Q: The target is TrbB, the type-F conjugative transfer system pilin assembly thiol-disulfide isomerase from Enterobacterales.
Target sequence: MKCFLLALLLIGGVHASTWDDIAALDALKMQAAREKAKPVVARWFRLSNGRQVNLNHWKLVLFMQSACVYCQHFDPMLRQFSAESGLSVFPYSLDGQGDAAYPHALPVPPAVMAEFFQQGMPIATPTTFLVNVNTMETFPLMQGAVDRPGLVARLDDVFQMALNKGMK
Starting binder: DILKPLIENLKLSFMGVLSLVKMKVEGNRVYIEMPVEPGVTEEDVRRFYSLLLANVEGEYAFTVKLRGDRAFIIITRLD

Structure prediction before any mutation:
């Protein structure tokens, strides 16, 4: 038996047979799919100090809610900025509903809230963080809505701090 | 790697509890085993992954199965 789940074959009981069941079902549904390699195109963001950040190493985590008036103004600008700059946005919803800009915002798990909103930080929307996807280290970006120049200025400040801390 | 955007979003969605999640990457697939709270249904887990995948670049299919207090998920990138 060729095993897709090496770590689970020697575990007795229900869990081992469960993986066999789901793997068999998945194999029946899958066609011979060719794995396609896509080249990763670097997206550089130039800082005011002359340094650059590879945006492929970063995500902007957005905490929003559908009933948030400030989000209704901020979220469309952020979406457009993301599309133009290449900075990926991961949207969480505190009320479990998306908005027009982020209709698929993910309901935020309690553990995620605890991880981001530390040290007495108020829970508010919109709130944004930068996350380095290689280290998973979080950097508070802002609380509240801003315009595009304000967002760019804040990104400049936070990226400079992150680079000084040794992030890449 | 074509699965990097997916892995990044999975890690974000499991922040704070990543140690409780078993993930294995094999080819164009990710295999996930995770705990679920009492009362969580297969439909709840399917909705969670449907929303997660809607925020990831690429086309994906996924399969969910619940057994006891654990969920088993296979995610396959199609493009």
């Amino acid at each position: 038996m060729k095993c897709f789940l090496l770590a689970l074959l020697l575990i007795g009981g229900v869990h081992a047979s469960t993986w066999d069941d789901i793997a068999a079902l998945d194999a029946l549904k899958m066609q011979a799919a060719r794995e396609k390699a896509k080249p990763v195109v670097a997206r550089w963001f130039r800082l005011s100090n002359g340094r650059q950040v590879n945006l492929n190493h970063w995500k902007l985590v957005l905490f929003m809610q559908s009933a948030c008036v400030y989000c209704q103004h901020f979220d469309p600008m952020l979406r457009q900025f993301s599309a133009e700059s290449g900075l990926s946005v991961f949207p969480y919803s505190l009320d479990g509903q998306g908005d027009a800009a982020y209709p698929h915002a993910l309901p935020v798990p309690p553990a995620v809230m605890a991880e981001f909103f530390q040290q007495g930080m108020p829970i508010a929307t919109p709130t944004t963080f930068l996350v380095n996807v290689n280290t998973m280290e979080t950097f508070p970006l802002m609380q509240g809505a801003v315009d595009r120049p304000g967002l760019v200025a804040r990104l400049d400040d936070v990226f400079q701090m992150a680079l000084n801390k040794g992030m890449k | 790697d074509i699965l990097k955007p997916l892995i990044e979003n999975l890690k974000l969605s499991f922040m704070g509890v990543l140690s409780l999640v078993k993930m294995k990457v094999e080819g164009n697939r990710v295999y996930i085993e995770m705990p679920v709270e009492p009362g969580v249904t297969e439909e709840d887990v399917r909705r969670f992954y449907s929303l997660l995948l809607a925020n990831v670049e690429g086309e994906y299919a996924f399969t969910v199965k619940l057994r006891g207090d654990r969920a088993f998920i296979i995610i396959t990138r199609l493009d």
Every structure and every binding call here comes out of computation, not out of an experiment. The first variant makes two edits in the binder's helix 2: phenylalanine 48 to leucine and leucine 51 to asparagine. What do the old residues touch, and what is the verdict?

A: In the parent, here the starting design, the binder's Phe48 rests against the target's Leu106, and its Leu51 lies against His104 and Pro107 in the same target loop. The predicted verdict is detrimental, so the parent stays. The model finds no clear placement for the variant, so there are no new contacts to read. A likely reason is that asparagine is polar where leucine offered the loop a greasy surface, though Phe48 also shrinks and the two edits aren't separated.

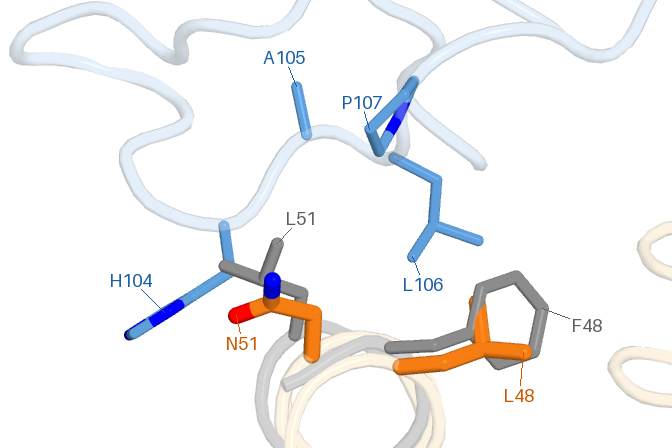
Leucine 51 to asparagine and phenylalanine 48 to leucine near target residues His104, Ala105, Leu106 and Pro107, with the old side chains gray, the new ones orange and the target's residues blue. Throughout, dashed lines are the polar contacts of just the one model drawn; the discussion ignores those that don't recur across predictions.

Q: Next, from the same parent: leucine 51 to phenylalanine in helix 2, arginine 70 to lysine in strand 4, and aspartate 79 to asparagine at the chain's end. Does this help, hurt, or do neither?

A: Leu51 has the loop contacts just described. Arg70 only grazes the target's His15, while Asp79 forms a salt bridge with the target's Lys38. The variant is predicted to hurt, and badly, so the parent is kept. Again no clear placement emerges. Asparagine has no charge to pair with Lys38, and phenylalanine is bulkier than leucine; either could contribute, and nothing here tells them apart.

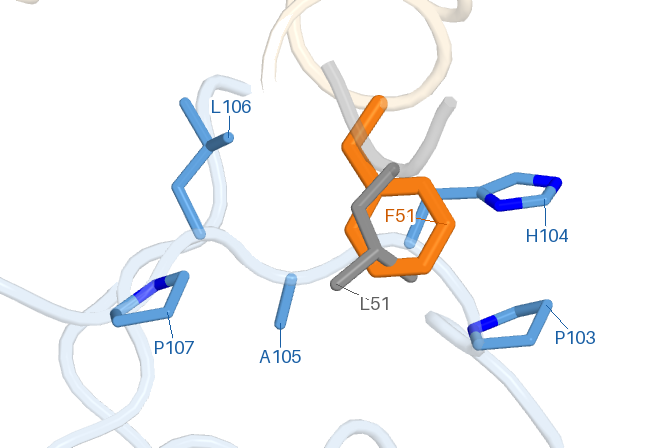
Leucine 51 to phenylalanine beside target residues Pro103, His104, Ala105, Leu106 and Pro107.

Q: Now two edits in helix 1: asparagine 9 to aspartate and phenylalanine 14 to methionine. Would they be a gain or a loss for binding?

A: The binder's Asn9 hydrogen-bonds to the target's Lys59 and lies against Phe90, both on target strands. Phe14 has no steady contact with the target. The prediction is a gain, and a large one, so Asp9 and Met14 carry forward into a new parent. Asp9 now forms a salt bridge with Lys59 and keeps its contact with Phe90. Elsewhere, the binder's Arg47 gains a hydrogen bond to the backbone of Gly96, Phe48 reaches Pro109 and Leu52 reaches Leu106, while Glu8 loses Lys59. The likely reason is charge: a negative side chain suits a lysine better than a neutral one. Met14 still touches nothing, but its share can't be ruled out.

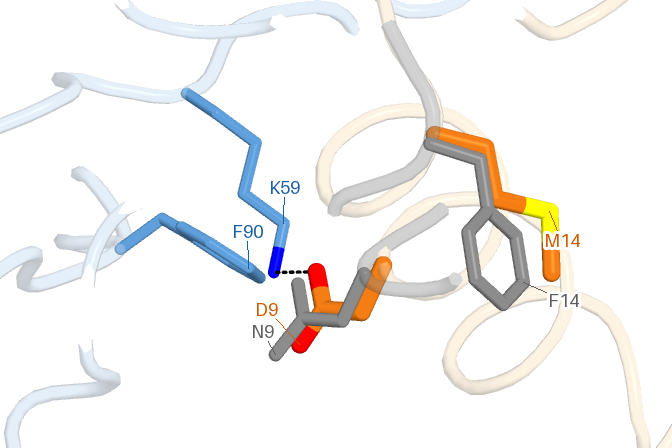
Asparagine 9 to aspartate and phenylalanine 14 to methionine, with target residues Lys59 and Phe90.

Q: On that parent, take lysine 24 to glutamine in strand 1 and arginine 46 to lysine in helix 2. In what direction, if any, would binding move?

A: Neither old residue has a steady contact with the target. The predicted direction is upward, by a plain margin, so Gln24 and Lys46 join the parent. The new residues don't touch the target either. The binder shifts on the surface and even gives up some contacts: Phe62's backbone hydrogen bond to Lys29, Arg67's contact with Thr18 and Ile74's with Asp26. The contacts don't explain this gain.

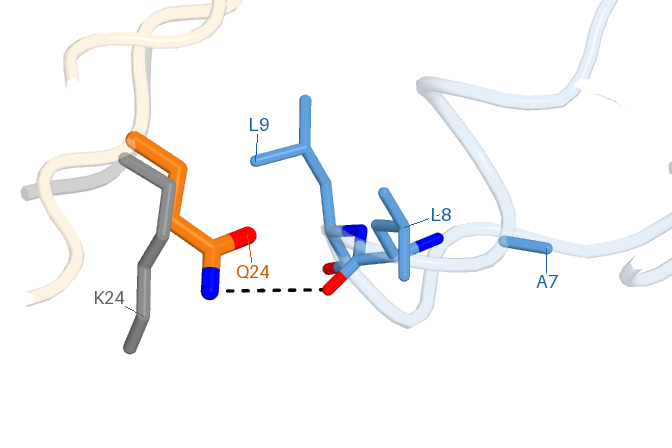
Lysine 24 to glutamine, with target residues Ala7, Leu8 and Leu9.

Q: Isoleucine 32 to serine in strand 2, with isoleucine 74 to glutamate in strand 4. Is that pair bad news for binding?

A: Ile32 has no steady contact. Ile74 sits against Trp19 and Ile22 on a target helix. The pair is predicted to be neutral news: binding comes out about the same, and the parent stays as it was. Glu74 loses both greasy contacts and Ser32 makes none, while the whole binder shifts a little. Perhaps this edge of the interface matters less than its contacts suggest, but a shifted pose makes that tentative.

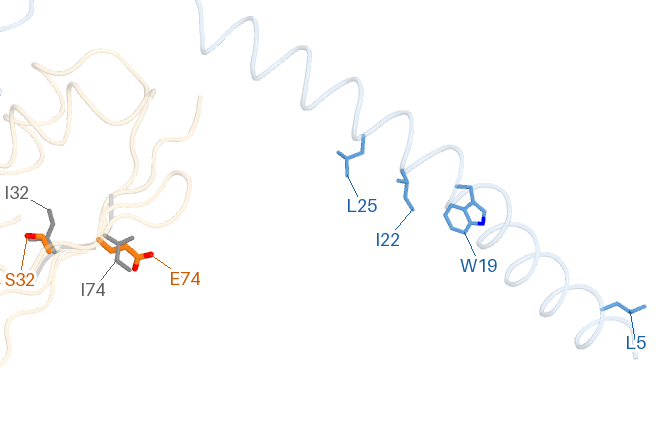
Isoleucine 74 to glutamate and isoleucine 32 to serine, with target residues Leu5, Trp19, Ile22 and Leu25.

Q: Methionine 15 to glutamine, in the loop after helix 1, and lysine 65 to glutamate in strand 3. How would you characterise the outcome?

A: The binder's Met15 nestles among the target's Glu115, Phe116 and Met136. Lys65 only brushes Ile22. The prediction is badly impaired binding, and neither edit is kept. Gln15 has no steady contact. Glu65 does better locally, with a salt bridge to the target's Lys29 and contacts with Ile22 and Leu25, but the binder now sits in a different pose. Polar glutamine is probably a poor match for a pocket lined by Phe116 and Met136, and the new salt bridge doesn't make up for whatever is lost.

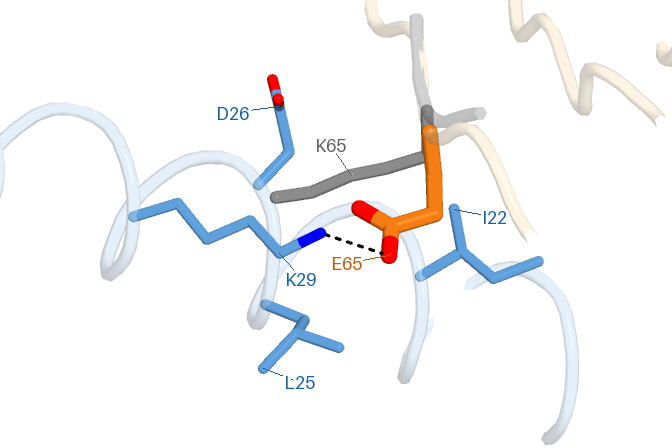
Lysine 65 to glutamate, with the old binder laid onto the new pose and target residues Ile22, Leu25, Asp26 and Lys29 drawn.

Q: Two aromatic edits in helix 1: aspartate 9 to phenylalanine and serine 13 to tryptophan. What is the verdict?

A: Asp9 holds its salt bridge with Lys59 and touches Phe90. Ser13 makes only faint contact with Phe90, Tyr92, Pro109 and Val112. The predicted verdict is strongly detrimental, so the parent stands. Phe9 still meets Phe90, and Trp13 gains Phe90 and Leu106. But the pose shifts: Met15 loses Glu115, and Phe48 loses both Leu106 and Pro109. The likeliest cost is the charge pair with Lys59, which phenylalanine can't form, though bulky Trp13 may also be to blame.

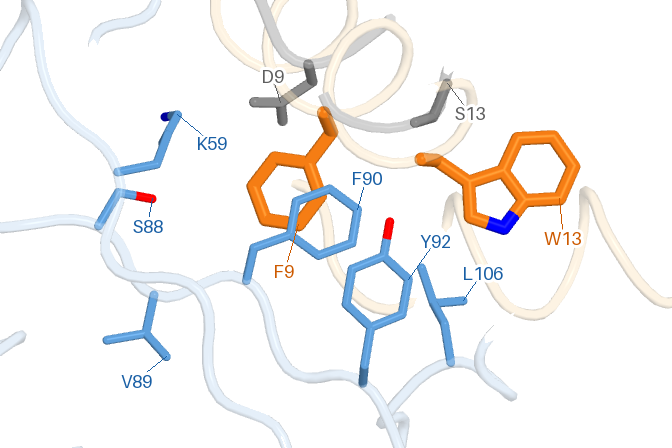
Serine 13 to tryptophan and aspartate 9 to phenylalanine, with target residues Lys59, Ser88, Val89, Phe90, Tyr92 and Leu106.

Q: Methionine 15 to serine, with leucine 52 to glutamate in helix 2: help, hurt, or neutral?

A: Met15 has the same three target neighbours, Glu115, Phe116 and Met136, and Leu52 lies against Leu106. The variant is predicted to hurt severely, and the parent is unchanged. No clear placement is found for it. Both edits swap a greasy side chain for a polar or charged one at a greasy contact, which probably counts against them, but the share of each is unknown.

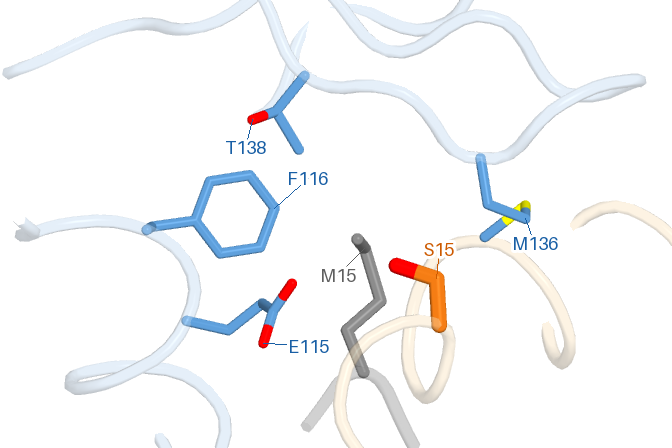
Methionine 15 to serine, with the variant laid onto the earlier design's pose and target residues Glu115, Phe116, Met136 and Thr138 drawn.

Q: Three edits in the strands: glutamine 24 back to lysine in strand 1, then glutamate 33 to aspartate and methionine 34 to lysine in strand 2. A gain or a loss?

A: None of the three old residues has a steady contact with the target in this parent. The prediction is a gain, plain rather than large, so Lys24, Asp33 and Lys34 carry forward. Asp33 just grazes the target's Trp19, the other two touch nothing, and the pose shifts again. The contacts give no clear reason, and the edits can't be ranked against one another.

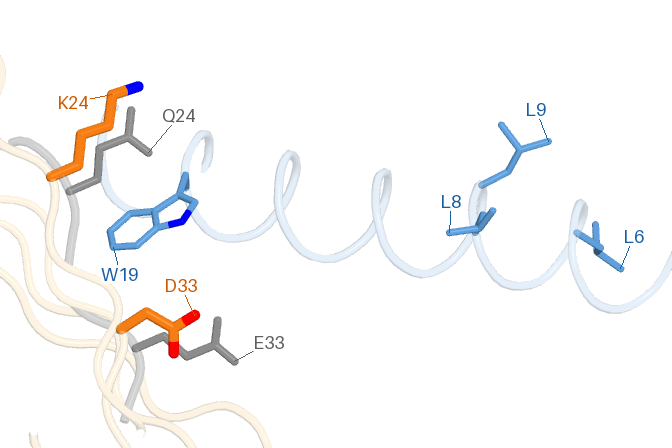
Glutamine 24 to lysine and glutamate 33 to aspartate, with target residues Leu6, Leu8, Leu9 and Trp19.

Q: Back to helix 1: aspartate 9 to glutamate and leucine 12 to tyrosine. Which way would binding move?

A: Asp9 has its salt bridge with Lys59 and its contact with Phe90. Leu12 is buried against Lys59, Phe90, Val131 and Met136, and its backbone hydrogen-bonds to Tyr92. The predicted direction is sharply downward, and the parent is kept. The variant has no clear placement. Glutamate keeps the negative charge, so the larger, more polar tyrosine is perhaps the likelier culprit, but the longer acid isn't cleared.

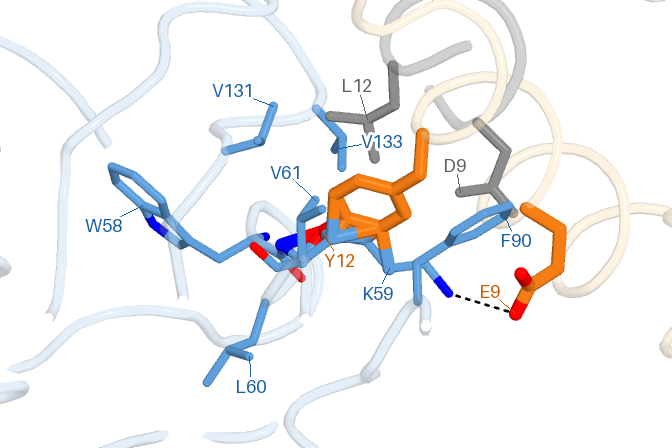
Leucine 12 to tyrosine and aspartate 9 to glutamate, with target residues Trp58, Lys59, Leu60, Val61, Phe90, Val131 and Val133.

Q: Serine 13 to valine in helix 1, aspartate 33 back to glutamate in strand 2, and arginine 77 to proline in strand 4. Is this bad news?

A: All three old residues make only faint contact: Ser13 with Phe90, Tyr92, Pro109 and Val112, Asp33 with Trp19, and Arg77 with Ala33. Yes, predicted binding suffers, and the parent stays. Yet Val13 settles against Phe90 and Tyr92, and the binder's Leu52 gains Phe90. Glu33 still only grazes Trp19, Pro77 touches nothing, and Arg29 loses Met30. The contacts don't account clearly for the drop.

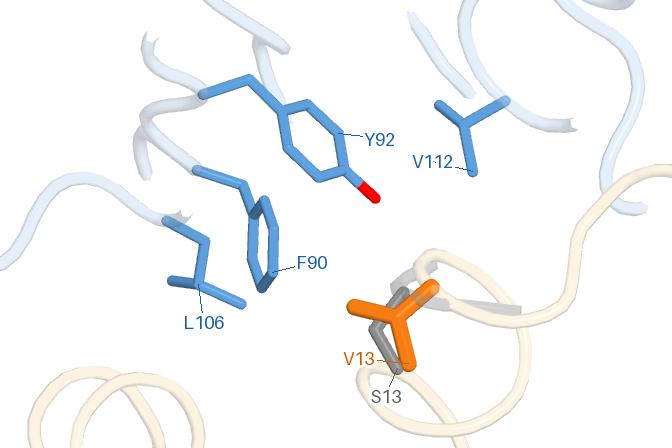
Serine 13 to valine, with target residues Phe90, Tyr92, Leu106 and Val112.

Q: Glutamate 8 to glutamine and aspartate 9 to threonine in helix 1, plus leucine 78 to methionine near the chain's end. What is the outcome for binding?

A: Glu8 lies against Val133, Asp9 pairs with Lys59 and touches Phe90, and Leu78 grazes Gln31 and Ala33. Impaired binding is predicted, so none of the three is kept. Gln8 keeps Val133, and Met78 gains Met30. Ser13's backbone gains a hydrogen bond to Tyr92, Asn55 gains Phe90 and Ile74 gains Asp26. Thr9 keeps Phe90 but has no charge for Lys59, and that loss probably outweighs the additions.

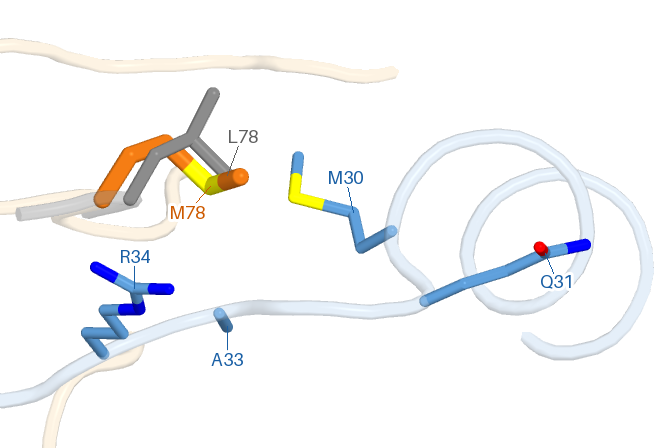
Leucine 78 to methionine, with target residues Met30, Gln31, Ala33 and Arg34.

Q: Methionine 15 to glycine, in the loop after helix 1, and arginine 29 to leucine in strand 2. Verdict?

A: Met15 still fills the space by Glu115, Phe116 and Met136. Arg29 forms a salt bridge with the target's Asp26 and touches Met30. The verdict is strongly detrimental, as predicted, and the parent holds. No clear placement is found. Glycine has no side chain to meet Phe116 or Met136, and leucine can't pair with Asp26; both losses may matter.

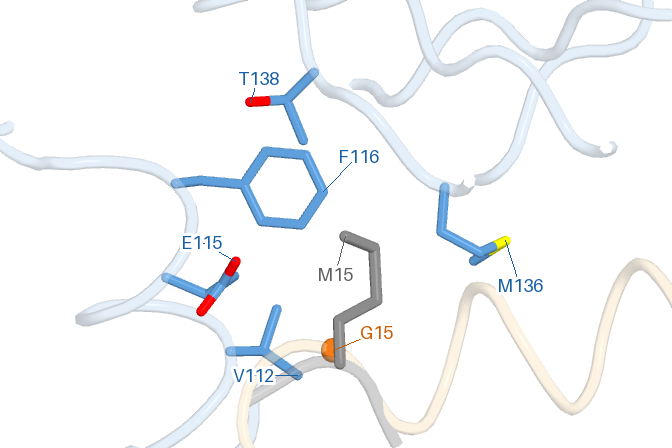
Methionine 15 to glycine, with the variant laid onto the earlier design's pose and target residues Val112, Glu115, Phe116, Met136 and Thr138 drawn.

Q: Isoleucine 2 to alanine near the start of the chain, and arginine 67 to leucine in strand 3. Helps, hurts, or neutral?

A: Ile2 rests on the target's Glu35, and Arg67 forms a salt bridge with Asp21. The prediction is neutral: about the same binding, with the parent unchanged. Ala2 and Leu67 have no steady contact, and Arg29 loses Met30. So a salt bridge vanishes at little predicted cost, perhaps because these contacts add little, though opposing effects of the two edits could also cancel.

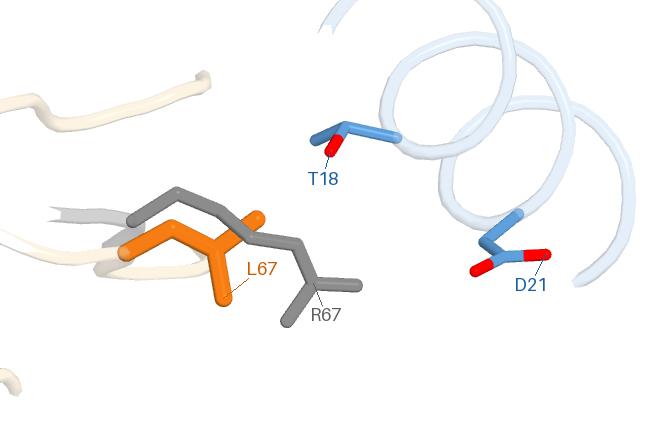
Arginine 67 to leucine, with target residues Thr18 and Asp21.

Q: Aspartate 9 to glutamine in helix 1 and leucine 51 to valine in helix 2. Would that be a gain or a loss?

A: Asp9 has its Lys59 salt bridge and Phe90 contact, and Leu51 touches His104, Leu106 and Pro107. A heavy loss is predicted, so neither edit is kept. Gln9 keeps only Phe90, and Val51 keeps His104 and Leu106 but not Pro107. Arg29 loses Met30, Arg47 its hydrogen bond to Gly96's backbone, and Asn55 its contact with Pro91. The missing charge at 9 and the smaller side chain at 51 both fit the result, and the pair can't be split.

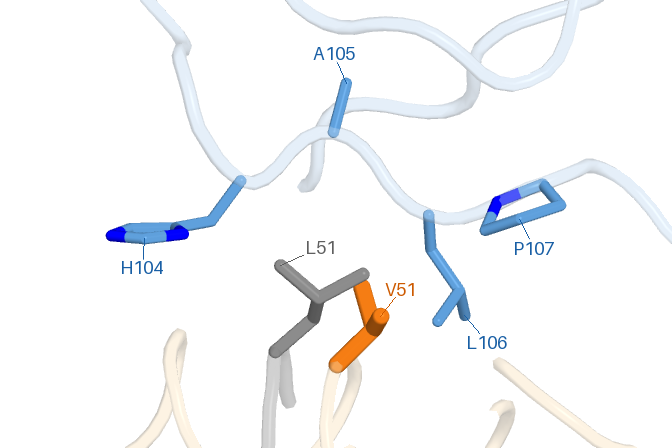
Leucine 51 to valine, with target residues His104, Ala105, Leu106 and Pro107.

Q: Which design ends up best, and how does it differ from the start?

A: The parent set by the strand edits at 24, 33 and 34 is the best, and it is predicted to bind far better than the start. It carries Asp9, Met14, Asp33, Lys34 and Lys46; position 24 is lysine again.
Best design: DILKPLIEDLKLSMMGVLSLVKMKVEGNRVYIDKPVEPGVTEEDVKRFYSLLLANVEGEYAFTVKLRGDRAFIIITRLD

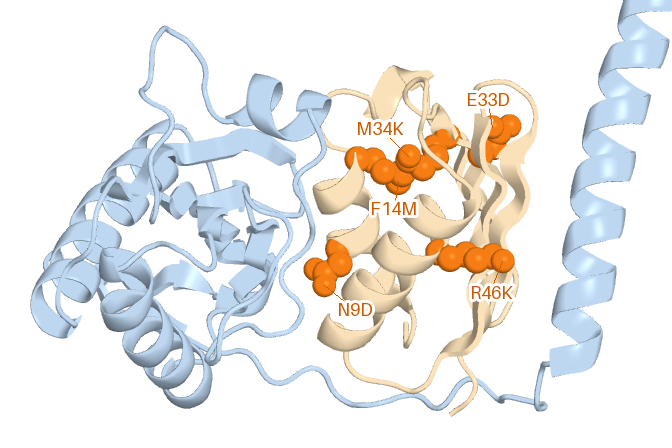
The whole final complex, with the target pale blue, the binder pale orange and the side chains that differ from the start shown as orange spheres.

Q: What does this target want from a binder?

A: The predictions favor a greasy core with well-placed charges around it. At position 9, facing Lys59 and Phe90, they favor aspartate. Asparagine, phenylalanine, threonine, glutamine and glutamate all sit in weaker designs, though always alongside other edits. At 15, keep methionine for Phe116 and Met136: glutamine, serine and glycine each appear in a far weaker variant, again with partners. At 51, leucine suits the loop from His104 to Pro107 better than asparagine, phenylalanine or valine appear to. Leucine 12 is deeply engaged, and its one replacement, tyrosine, came in a poor pair.

Arg29, opposite Asp26, is worth keeping on charge grounds, but it was never tested alone. The contacts of Ile2, Arg67 and Ile74 look more negotiable, since variants losing them held about level. What to avoid is polar or undersized side chains at the greasy contacts, an uncharged residue facing Lys59, and trust in contact counting alone: some predicted gains came from residues that never touch the target, and some added contacts came with losses.